# A helical minibinder against a Serratia DUF1471 protein

The target is a DUF1471 domain-containing protein from Serratia. Its site consists mostly of loops, flanked by helix and strand residues, and mixes hydrophobic side chains with acidic ones.

Target sequence: MKATKYLLALLAFTSFSSLAAIEITREEAAKHTEIGPVTISQDGDDTVGIDHARLSKAVDEKGGKYYVIIGREGKTTFETINAIAYK

The binder has 81 residues and meets this site with two helices.

Starting sequence: LRRFLEYLLEYFRRQVEITERILRRIYREFRRYVRRAMRGASEEERRRLREILRRFKRFIERIMSNMRRNMQILVFLLDAA

Co-folded model of the target and the binder:
Amino acid sequence: MKATKYLLALLAFTSFSSLAAIEITREEAAKHTEIGPVTISQDGDDTVGIDHARLSKAVDEKGGKYYVIIGREGKTTFETINAIAYK
Amino acid sequence: LRRFLEYLLEYFRRQVEITERILRRIYREFRRYVRRAMRGASEEERRRLREILRRFKRFIERIMSNMRRNMQILVFLLDAA
Repeated sequence: MKATKYLLALLAFTSFSSLAAIEITREEAAKHTEIGPVTISQDGDDTVGIDHARLSKAVDEKGGKYYVIIGREGKTTFETINAIAYK
Repeated sequence: LRRFLEYLLEYFRRQVEITERILRRIYREFRRYVRRAMRGASEEERRRLREILRRFKRFIERIMSNMRRNMQILVFLLDAA
């Protein structure tokens, strides 16, 4: 009972630590460890701004907590968003 | 204080995502109506309608950018704590 309860609490705590990645400034990124580049594709006509949900998911899959957007390239129907993931 | 800031950041992040989905839907509905109006319009009227649509899209983008800037402030506070 007691040991199982603490194990479940630990698992729940580690789940909270896996919060979706958040965009930060370049200045704030200097305080964090770079993991590497992340790239997503979006429809520029259909997407208002940047698809942060997709980008956040890609950063999460690399084990990152933060990202900085460094580029937005391509045509209106096919945009490539480049970012650097951080932990 | 740090745990409280983490909770606020997660709560605010979720609210921003919900708001972005609503704003995106509003833009798509507006775009649909504008494109319908363009079907019977002259070329000059179509150019004006495209400019209105572009300005509205940029306005929504600015709102979303401001919300995300506020989230970056919370990250800064969390790192300072």

All structures here, and all gains, losses and ties, are computed rather than measured. Each candidate is made from the best design so far, the incumbent, and compared with it.

## The second helix and its neighbors

What does Q72S do in the binder's second helix? It ranks lower than the starting design. Binder Gln72 rests against target Glu23 and Ile24, whereas serine only grazes them and Thr25. Contacts appear elsewhere, including a salt bridge from binder Glu61 to target Arg72, but they apparently do not compensate for the shorter reach.

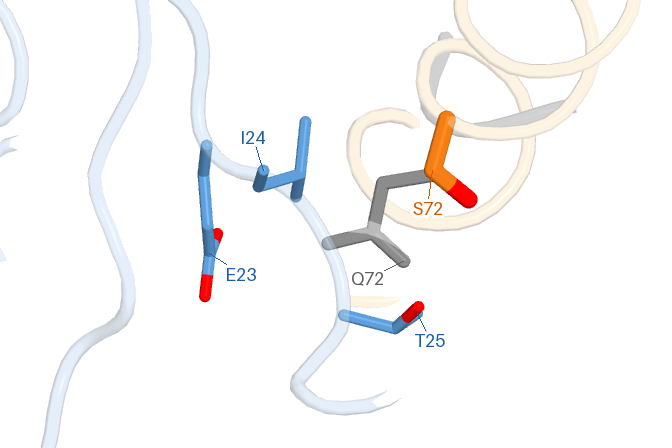
Q72S is shown beside target Glu23, Ile24 and Thr25, with the old side chain gray, the new one orange and target residues blue. These views use one predicted model apiece and draw its polar contacts as dashes; only those that persist from model to model count as bonds in the text.

How does E20K/R28K/E61Q fare? It scores far below the incumbent. Binder Glu61 originally lies against target Val48 and Gly49 and hydrogen-bonds to the Gly49 backbone, while Glu20 and Arg28, on the first helix, just brush target His52 and Asp46, respectively. The candidate cannot be placed reliably, and no single mutation can be blamed.

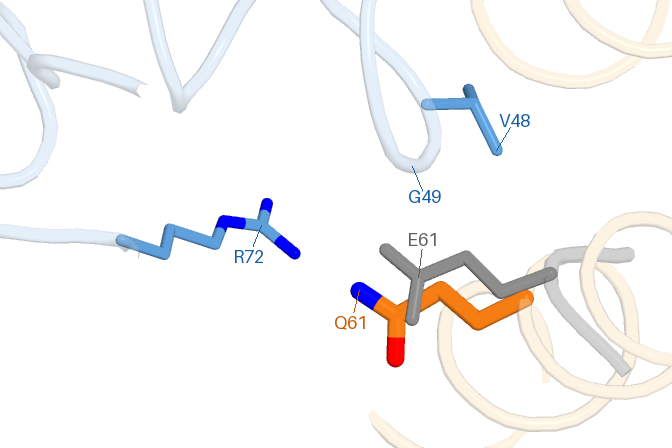
E61Q is overlaid on the incumbent's pose near target Val48, Gly49 and Arg72.

What follows from R68F/A80N? Predicted affinity is much lower. In the incumbent, binder Arg68 leans on target His52, and binder Ala80, near the end of the same helix, has no lasting contact. The pair removes a charge and introduces a weaker helix former, but without a dependable pose the cause stays open.

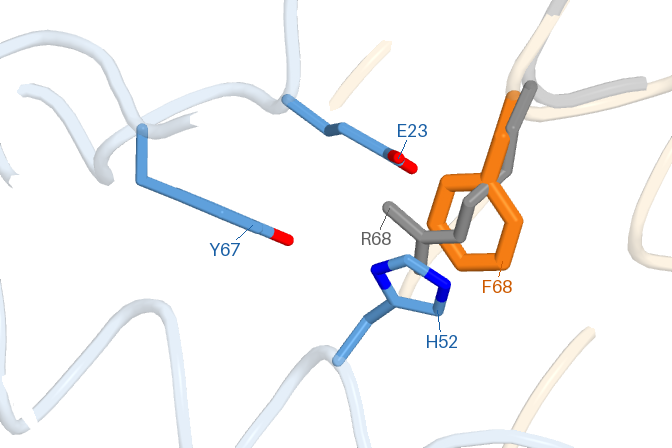
R68F appears with target Glu23, His52 and Tyr67.

Where does R28K/V75K rank? Far lower, with its placement uncertain. Binder Val75 normally nestles against target Ile24 and Tyr66, a hydrophobic setting that probably suits a charged lysine poorly. Binder Arg28 only skims target Asp46, though its replacement may contribute too.

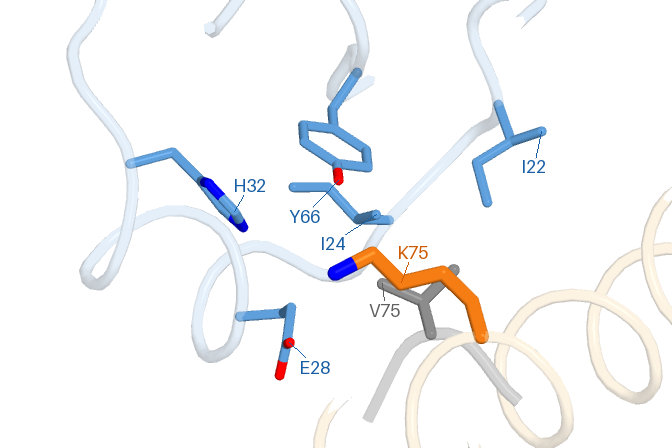
V75K is drawn among target Ile22, Ile24, Glu28, His32 and Tyr66.

## Along the target's loops

What happens with L9R alone? It is computed to be strongly unfavorable. Leu9, on the binder's first helix, packs against target Ile22, and the arginine version has no well-defined binding position. The likely reason is that a charged group cannot stand in for leucine against this nonpolar side chain.

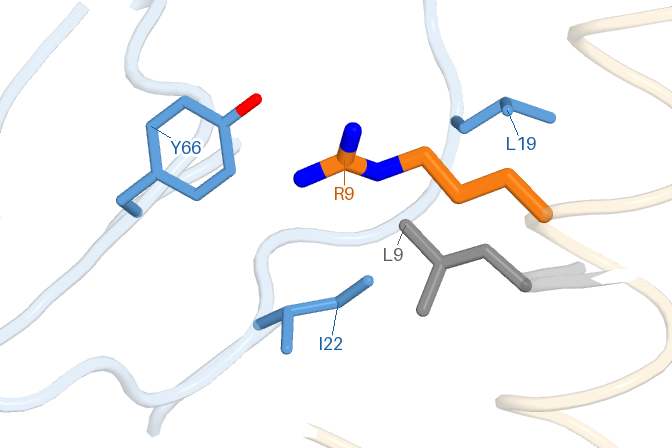
L9R is superimposed on the incumbent's pose beside target Leu19, Ile22 and Tyr66.

How does R68F/Q72R compare with the starting design? It scores below it. The mutations replace binder Arg68, against target His52, and binder Gln72, against target Glu23 and Ile24. A ring beside histidine and a positive charge beside glutamate are chemically plausible, but no trustworthy pose shows either pairing here.

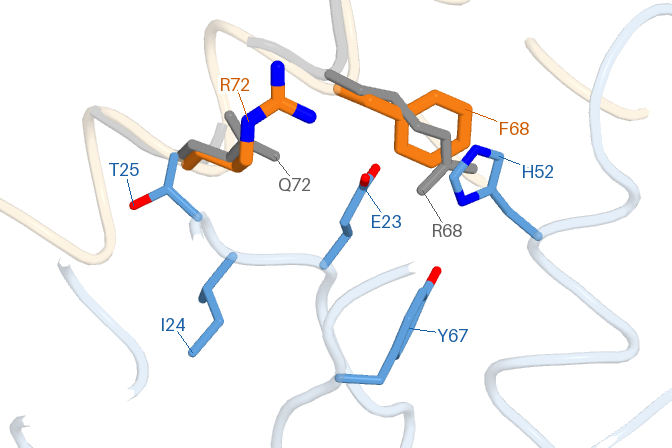
R68F and Q72R are shown with target Glu23, Ile24, Thr25, His52 and Tyr67.

What is the effect of K57S/E61F/Q72Y? It is predicted to destabilize the complex greatly. In the incumbent, binder Lys57 and Glu61 both touch target Val48 and hydrogen-bond to the backbone of target Gly44 and Gly49, respectively. Serine may be too short for the first bond, and phenylalanine cannot make the second. The new arrangement is unresolved, however, and binder Tyr72 may share the blame.

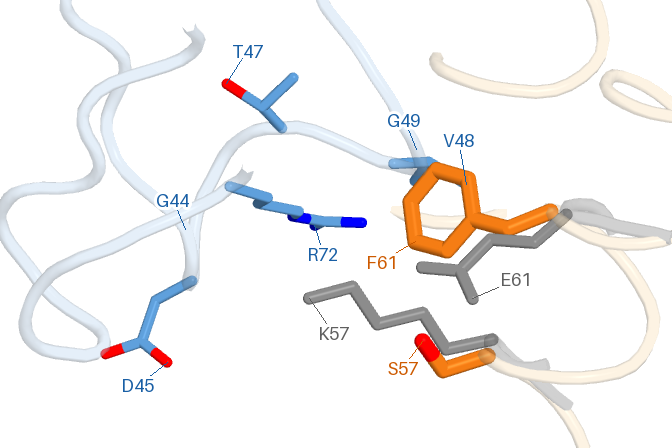
K57S and E61F are laid onto the incumbent's pose near target Gly44, Asp45, Val48 and Gly49.

What comes of the two aromatic side chains in I60W/Q72Y? The candidate ranks lower. Binder Ile60 ordinarily meets target Val48, and binder Gln72 meets target Glu23 and Ile24. Larger rings could crowd either spot, although the modelled placement is too doubtful to tell.

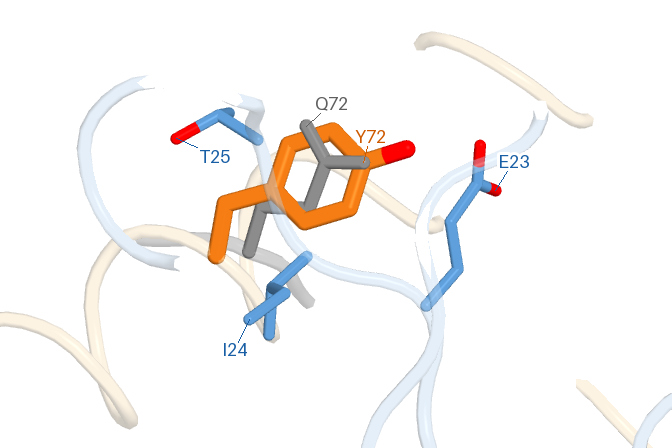
Q72Y appears beside target Glu23, Ile24 and Thr25.

How does R13F/R68H, which exchanges two arginines for rings, turn out? Its predicted affinity is lower. Binder Arg13 starts out against target Ala20 and Ile22, and binder Arg68 against target His52. Losing positive charge near a partly acidic site might matter, but the candidate yields no reliable contacts to explain the result.

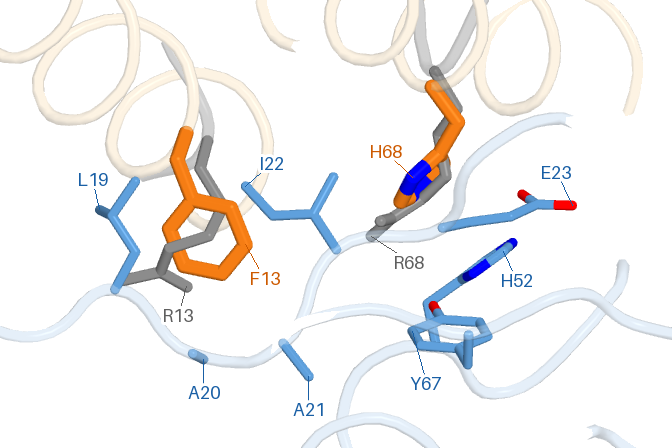
R13F and R68H are drawn with target Leu19 through Glu23, His52 and Tyr67.

## The first helix

What does R13A/V16T/R24Q do? It ranks higher and becomes the incumbent. Binder Arg24 has no consistent partner, but Gln24 packs against target Val48 and hydrogen-bonds to its backbone. Binder Ala13 still touches target Ile22, and binder position 16 stays out of steady contact.

Nearby, binder Tyr27 gains a hydrogen bond to the target Asp45 backbone and joins binder Arg28 against target Asp46, while binder Glu61 loses its bond to target Gly49. An amide suits exposed loop backbone, so Gln24 is a plausible contributor, but the three mutations are not separated.

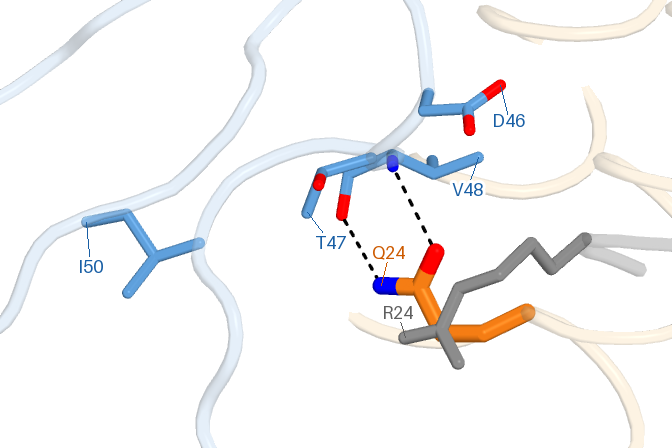
R24Q is shown with target Asp46, Thr47, Val48 and Ile50.

On this new background, how does E17L/E20L/Q24W/Q72H fare? It scores far below the incumbent. Tryptophan replaces the binder amide that bonds to target Val48, histidine replaces the glutamine against target Ile24, and leucines replace two glutamates at the edge of contact. Losing binder Gln24 may be costly, but four changes and an unsettled pose allow no firm attribution.

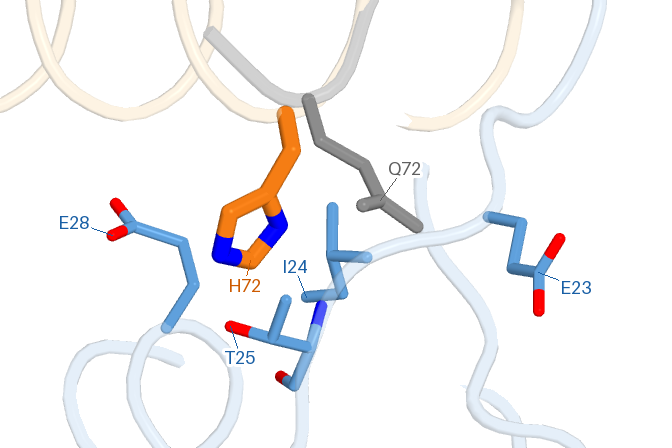
Q72H is overlaid on the incumbent's pose near target Glu23, Ile24, Thr25 and Glu28.

## Around target Ile22 and Asp46

What results from M71Y in the second helix? It is computed to be unfavorable. Binder Met71 sits against target Ile22, whereas tyrosine meets target Ile24 and Thr25 in a shifted pose. Binder Arg14 picks up contacts, but binder Leu9 and Ala13 leave target Ile22, and binder Gln72 leaves target Ile24. The rigid ring seems not to fit where the flexible methionine does.

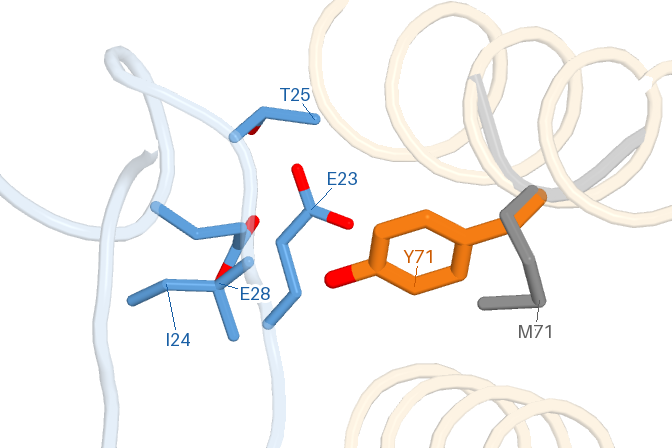
M71Y is shown near target Glu23, Ile24, Thr25 and Glu28, with the old binder laid onto the new pose.

Where does E20H/R31Y land? It ranks much lower. Binder Arg31 forms a salt bridge with target Asp46 and a hydrogen bond to the target Asp45 backbone. Tyrosine keeps neither, and binder Tyr27 also loses its hold on both residues. Binder His20 and Glu61 gain backbone bonds to target Val48 and Gly49, respectively, so the loss of arginine at the acidic loop is the likelier cause, though it is not tested alone.

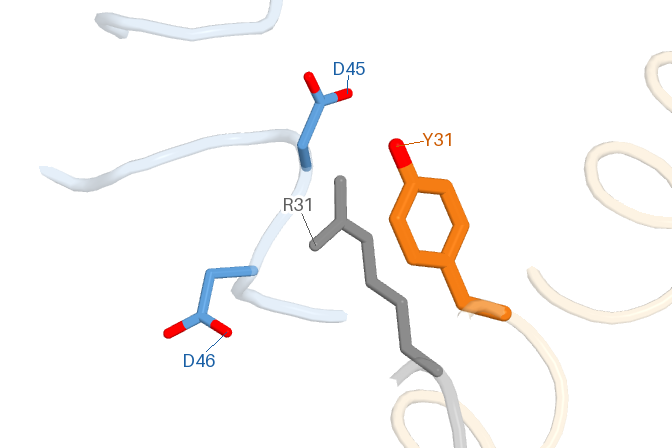
R31Y appears beside target Asp45 and Asp46.

## From target His52 to Ile22 and Ile24

What does E17Y/M64W/R68N change? Predicted affinity is about the same, and the incumbent stays. Binder Tyr17 settles against target Ala53, binder Trp64 trades target Val48 for packing and a hydrogen bond with His52, and binder Asn68 bonds to target Glu23 instead of His52. Binder Glu20 also engages target His52 but comes near the like-charged Asp51. These gains and losses may cancel.

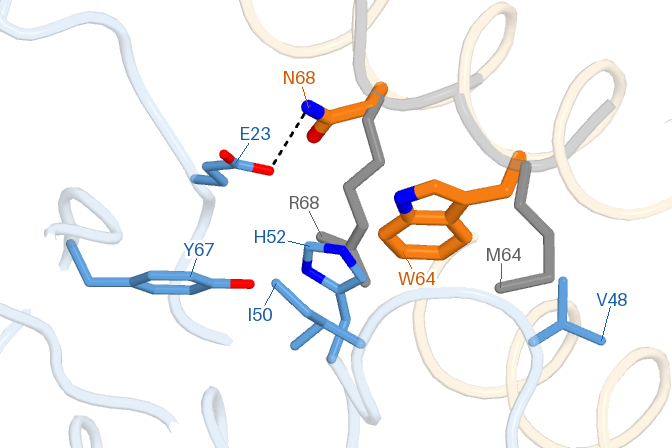
M64W and R68N are drawn with target Glu23, Val48, Ile50, His52 and Tyr67.

And R68N/V75R? This pair is predicted to destabilize the complex severely. Binder Val75 contacts target Ile22, Ile24, Glu28 and Tyr66, and arginine exchanges that packing for a bond to the target Glu23 backbone. The pose moves, binder Asn68 lacks a stable partner, and binder Leu9 and Met71 lose target Ile22. Since R68N also occurs in the neutral candidate, suspicion falls on the long, charged side chain at 75, consistent with R28K/V75K.

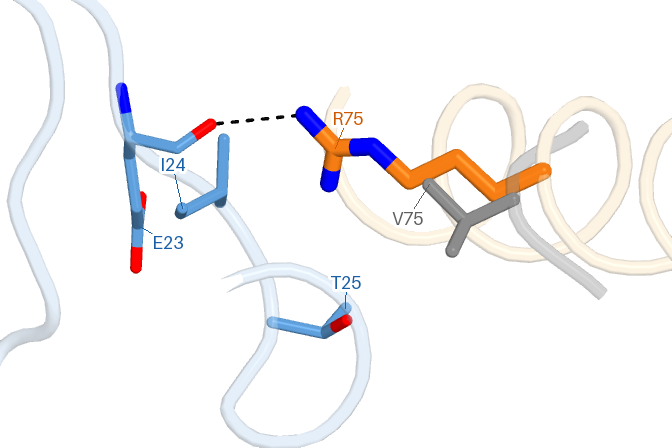
V75R is shown near target Glu23, Ile24 and Thr25, with the old binder superimposed on the new pose.

How does E17F perform by itself? It scores above the incumbent and is carried forward. Glu17, on the binder's first helix, hardly reaches target Ala20 and Ala53, while phenylalanine packs against Ala53. A nonpolar ring probably covers alanine's methyl group better than a carboxylate can. The earlier tyrosine makes the same contact, though its companion mutations obscure its effect.

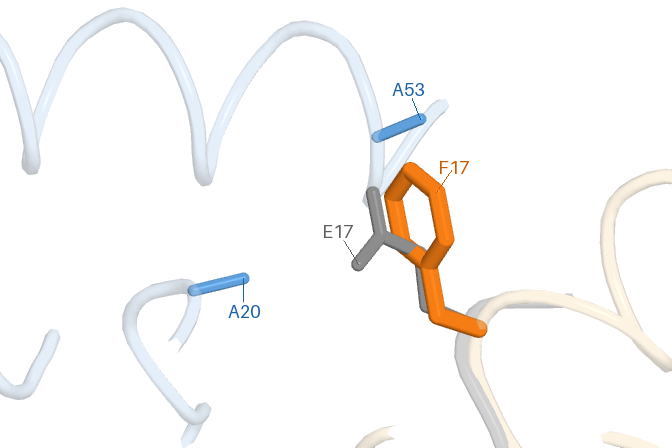
E17F appears with target Ala20 and Ala53.

What does R68F/Q72R do on the current incumbent? Here it is computed to be favorable, and both mutations are kept. Binder Phe68 gives up arginine's hydrogen bond to target His52 but retains the packing, while binder Arg72 lies along target Glu23 and Ile24 and forms a salt bridge with Glu23. Binder Phe17 and Glu20 also engage target His52, although binder Val75 loses target Glu28.

The same pair ranks lower on the starting design. The intervening first-helix mutations therefore change its effect, perhaps by steadying a pose in which these contacts can form.

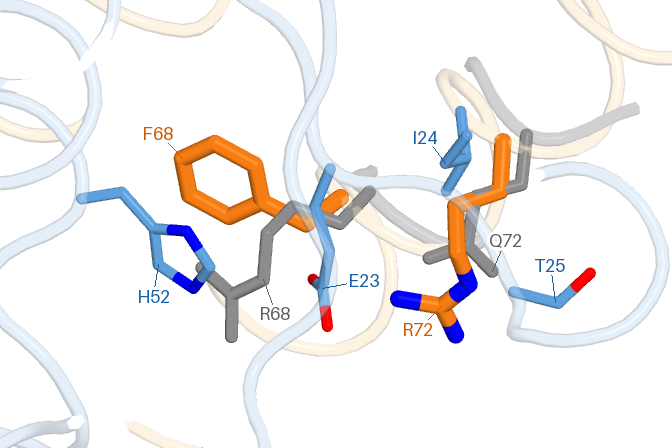
R68F and Q72R are shown beside target Glu23, Ile24, Thr25 and His52.

How does Y11R/R55D/F59M/M71L compare? It ranks higher and takes over as incumbent. Binder Leu71 preserves methionine's contact with target Ile22, and binder positions 11, 55 and 59 have no persistent target contact before or after. Leucine may fit more neatly, or the other mutations may act on the binder's own fold; the contacts do not explain the gain.

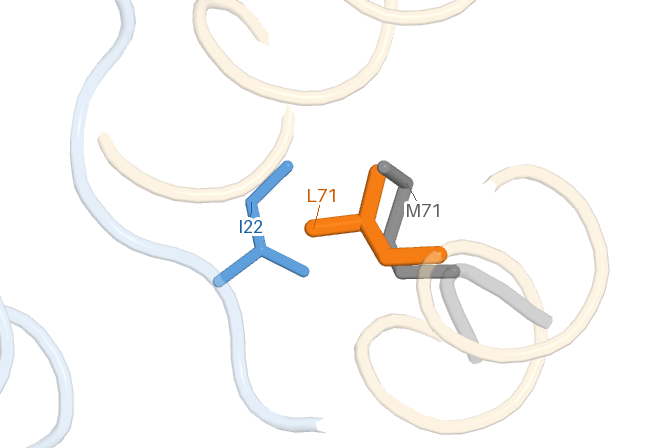
M71L is drawn with target Ile22.

## The whole interface

That candidate is the best overall and ranks far above the start. It carries Y11R/R13A/V16T/E17F/R24Q/R55D/F59M/R68F/M71L/Q72R.

Final sequence: LRRFLEYLLERFARQTFITERILQRIYREFRRYVRRAMRGASEEERRRLREILRDFKRMIERIMSNMFRNLRILVFLLDAA

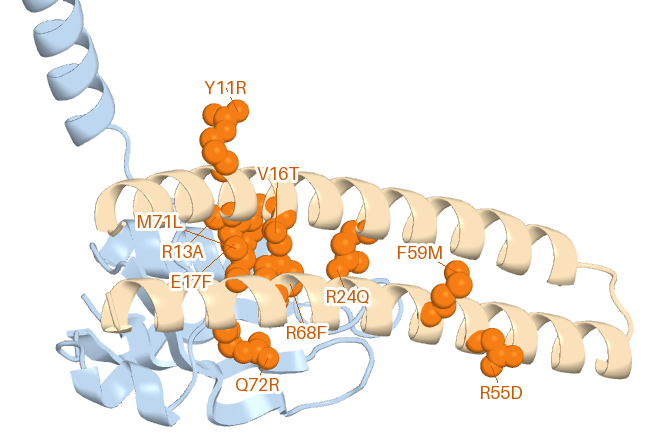
The final complex shows the target in pale blue and the binder in pale orange, with side chains that differ from the start as orange spheres.

Against target Ile22, Ile24 and Tyr66, the predictions favor aliphatic side chains, supplied by binder Leu9, Leu71 and Val75. Around target His52 and Ala53 they favor phenylalanine at binder position 17. With the revised first helix, they also favor binder Phe68 together with Arg72, which pairs with target Glu23.

Along the target loop from Gly44 to Gly49, the higher-ranking designs combine backbone hydrogen bonds from binder Gln24, Tyr27 and Lys57 with positive charge from binder Arg28 and Arg31 at target Asp46. Binder Ile60, Glu61 and Met64 help enclose target Val48. Support for these positions comes from modelled contacts and grouped mutations.

Single mutations argue against arginine at binder position 9, tyrosine at 71 and a short serine at 72. Combined mutations suggest also avoiding positive charge at 75, bulky rings at 24, 60 and 61, and the loss of binder Arg31.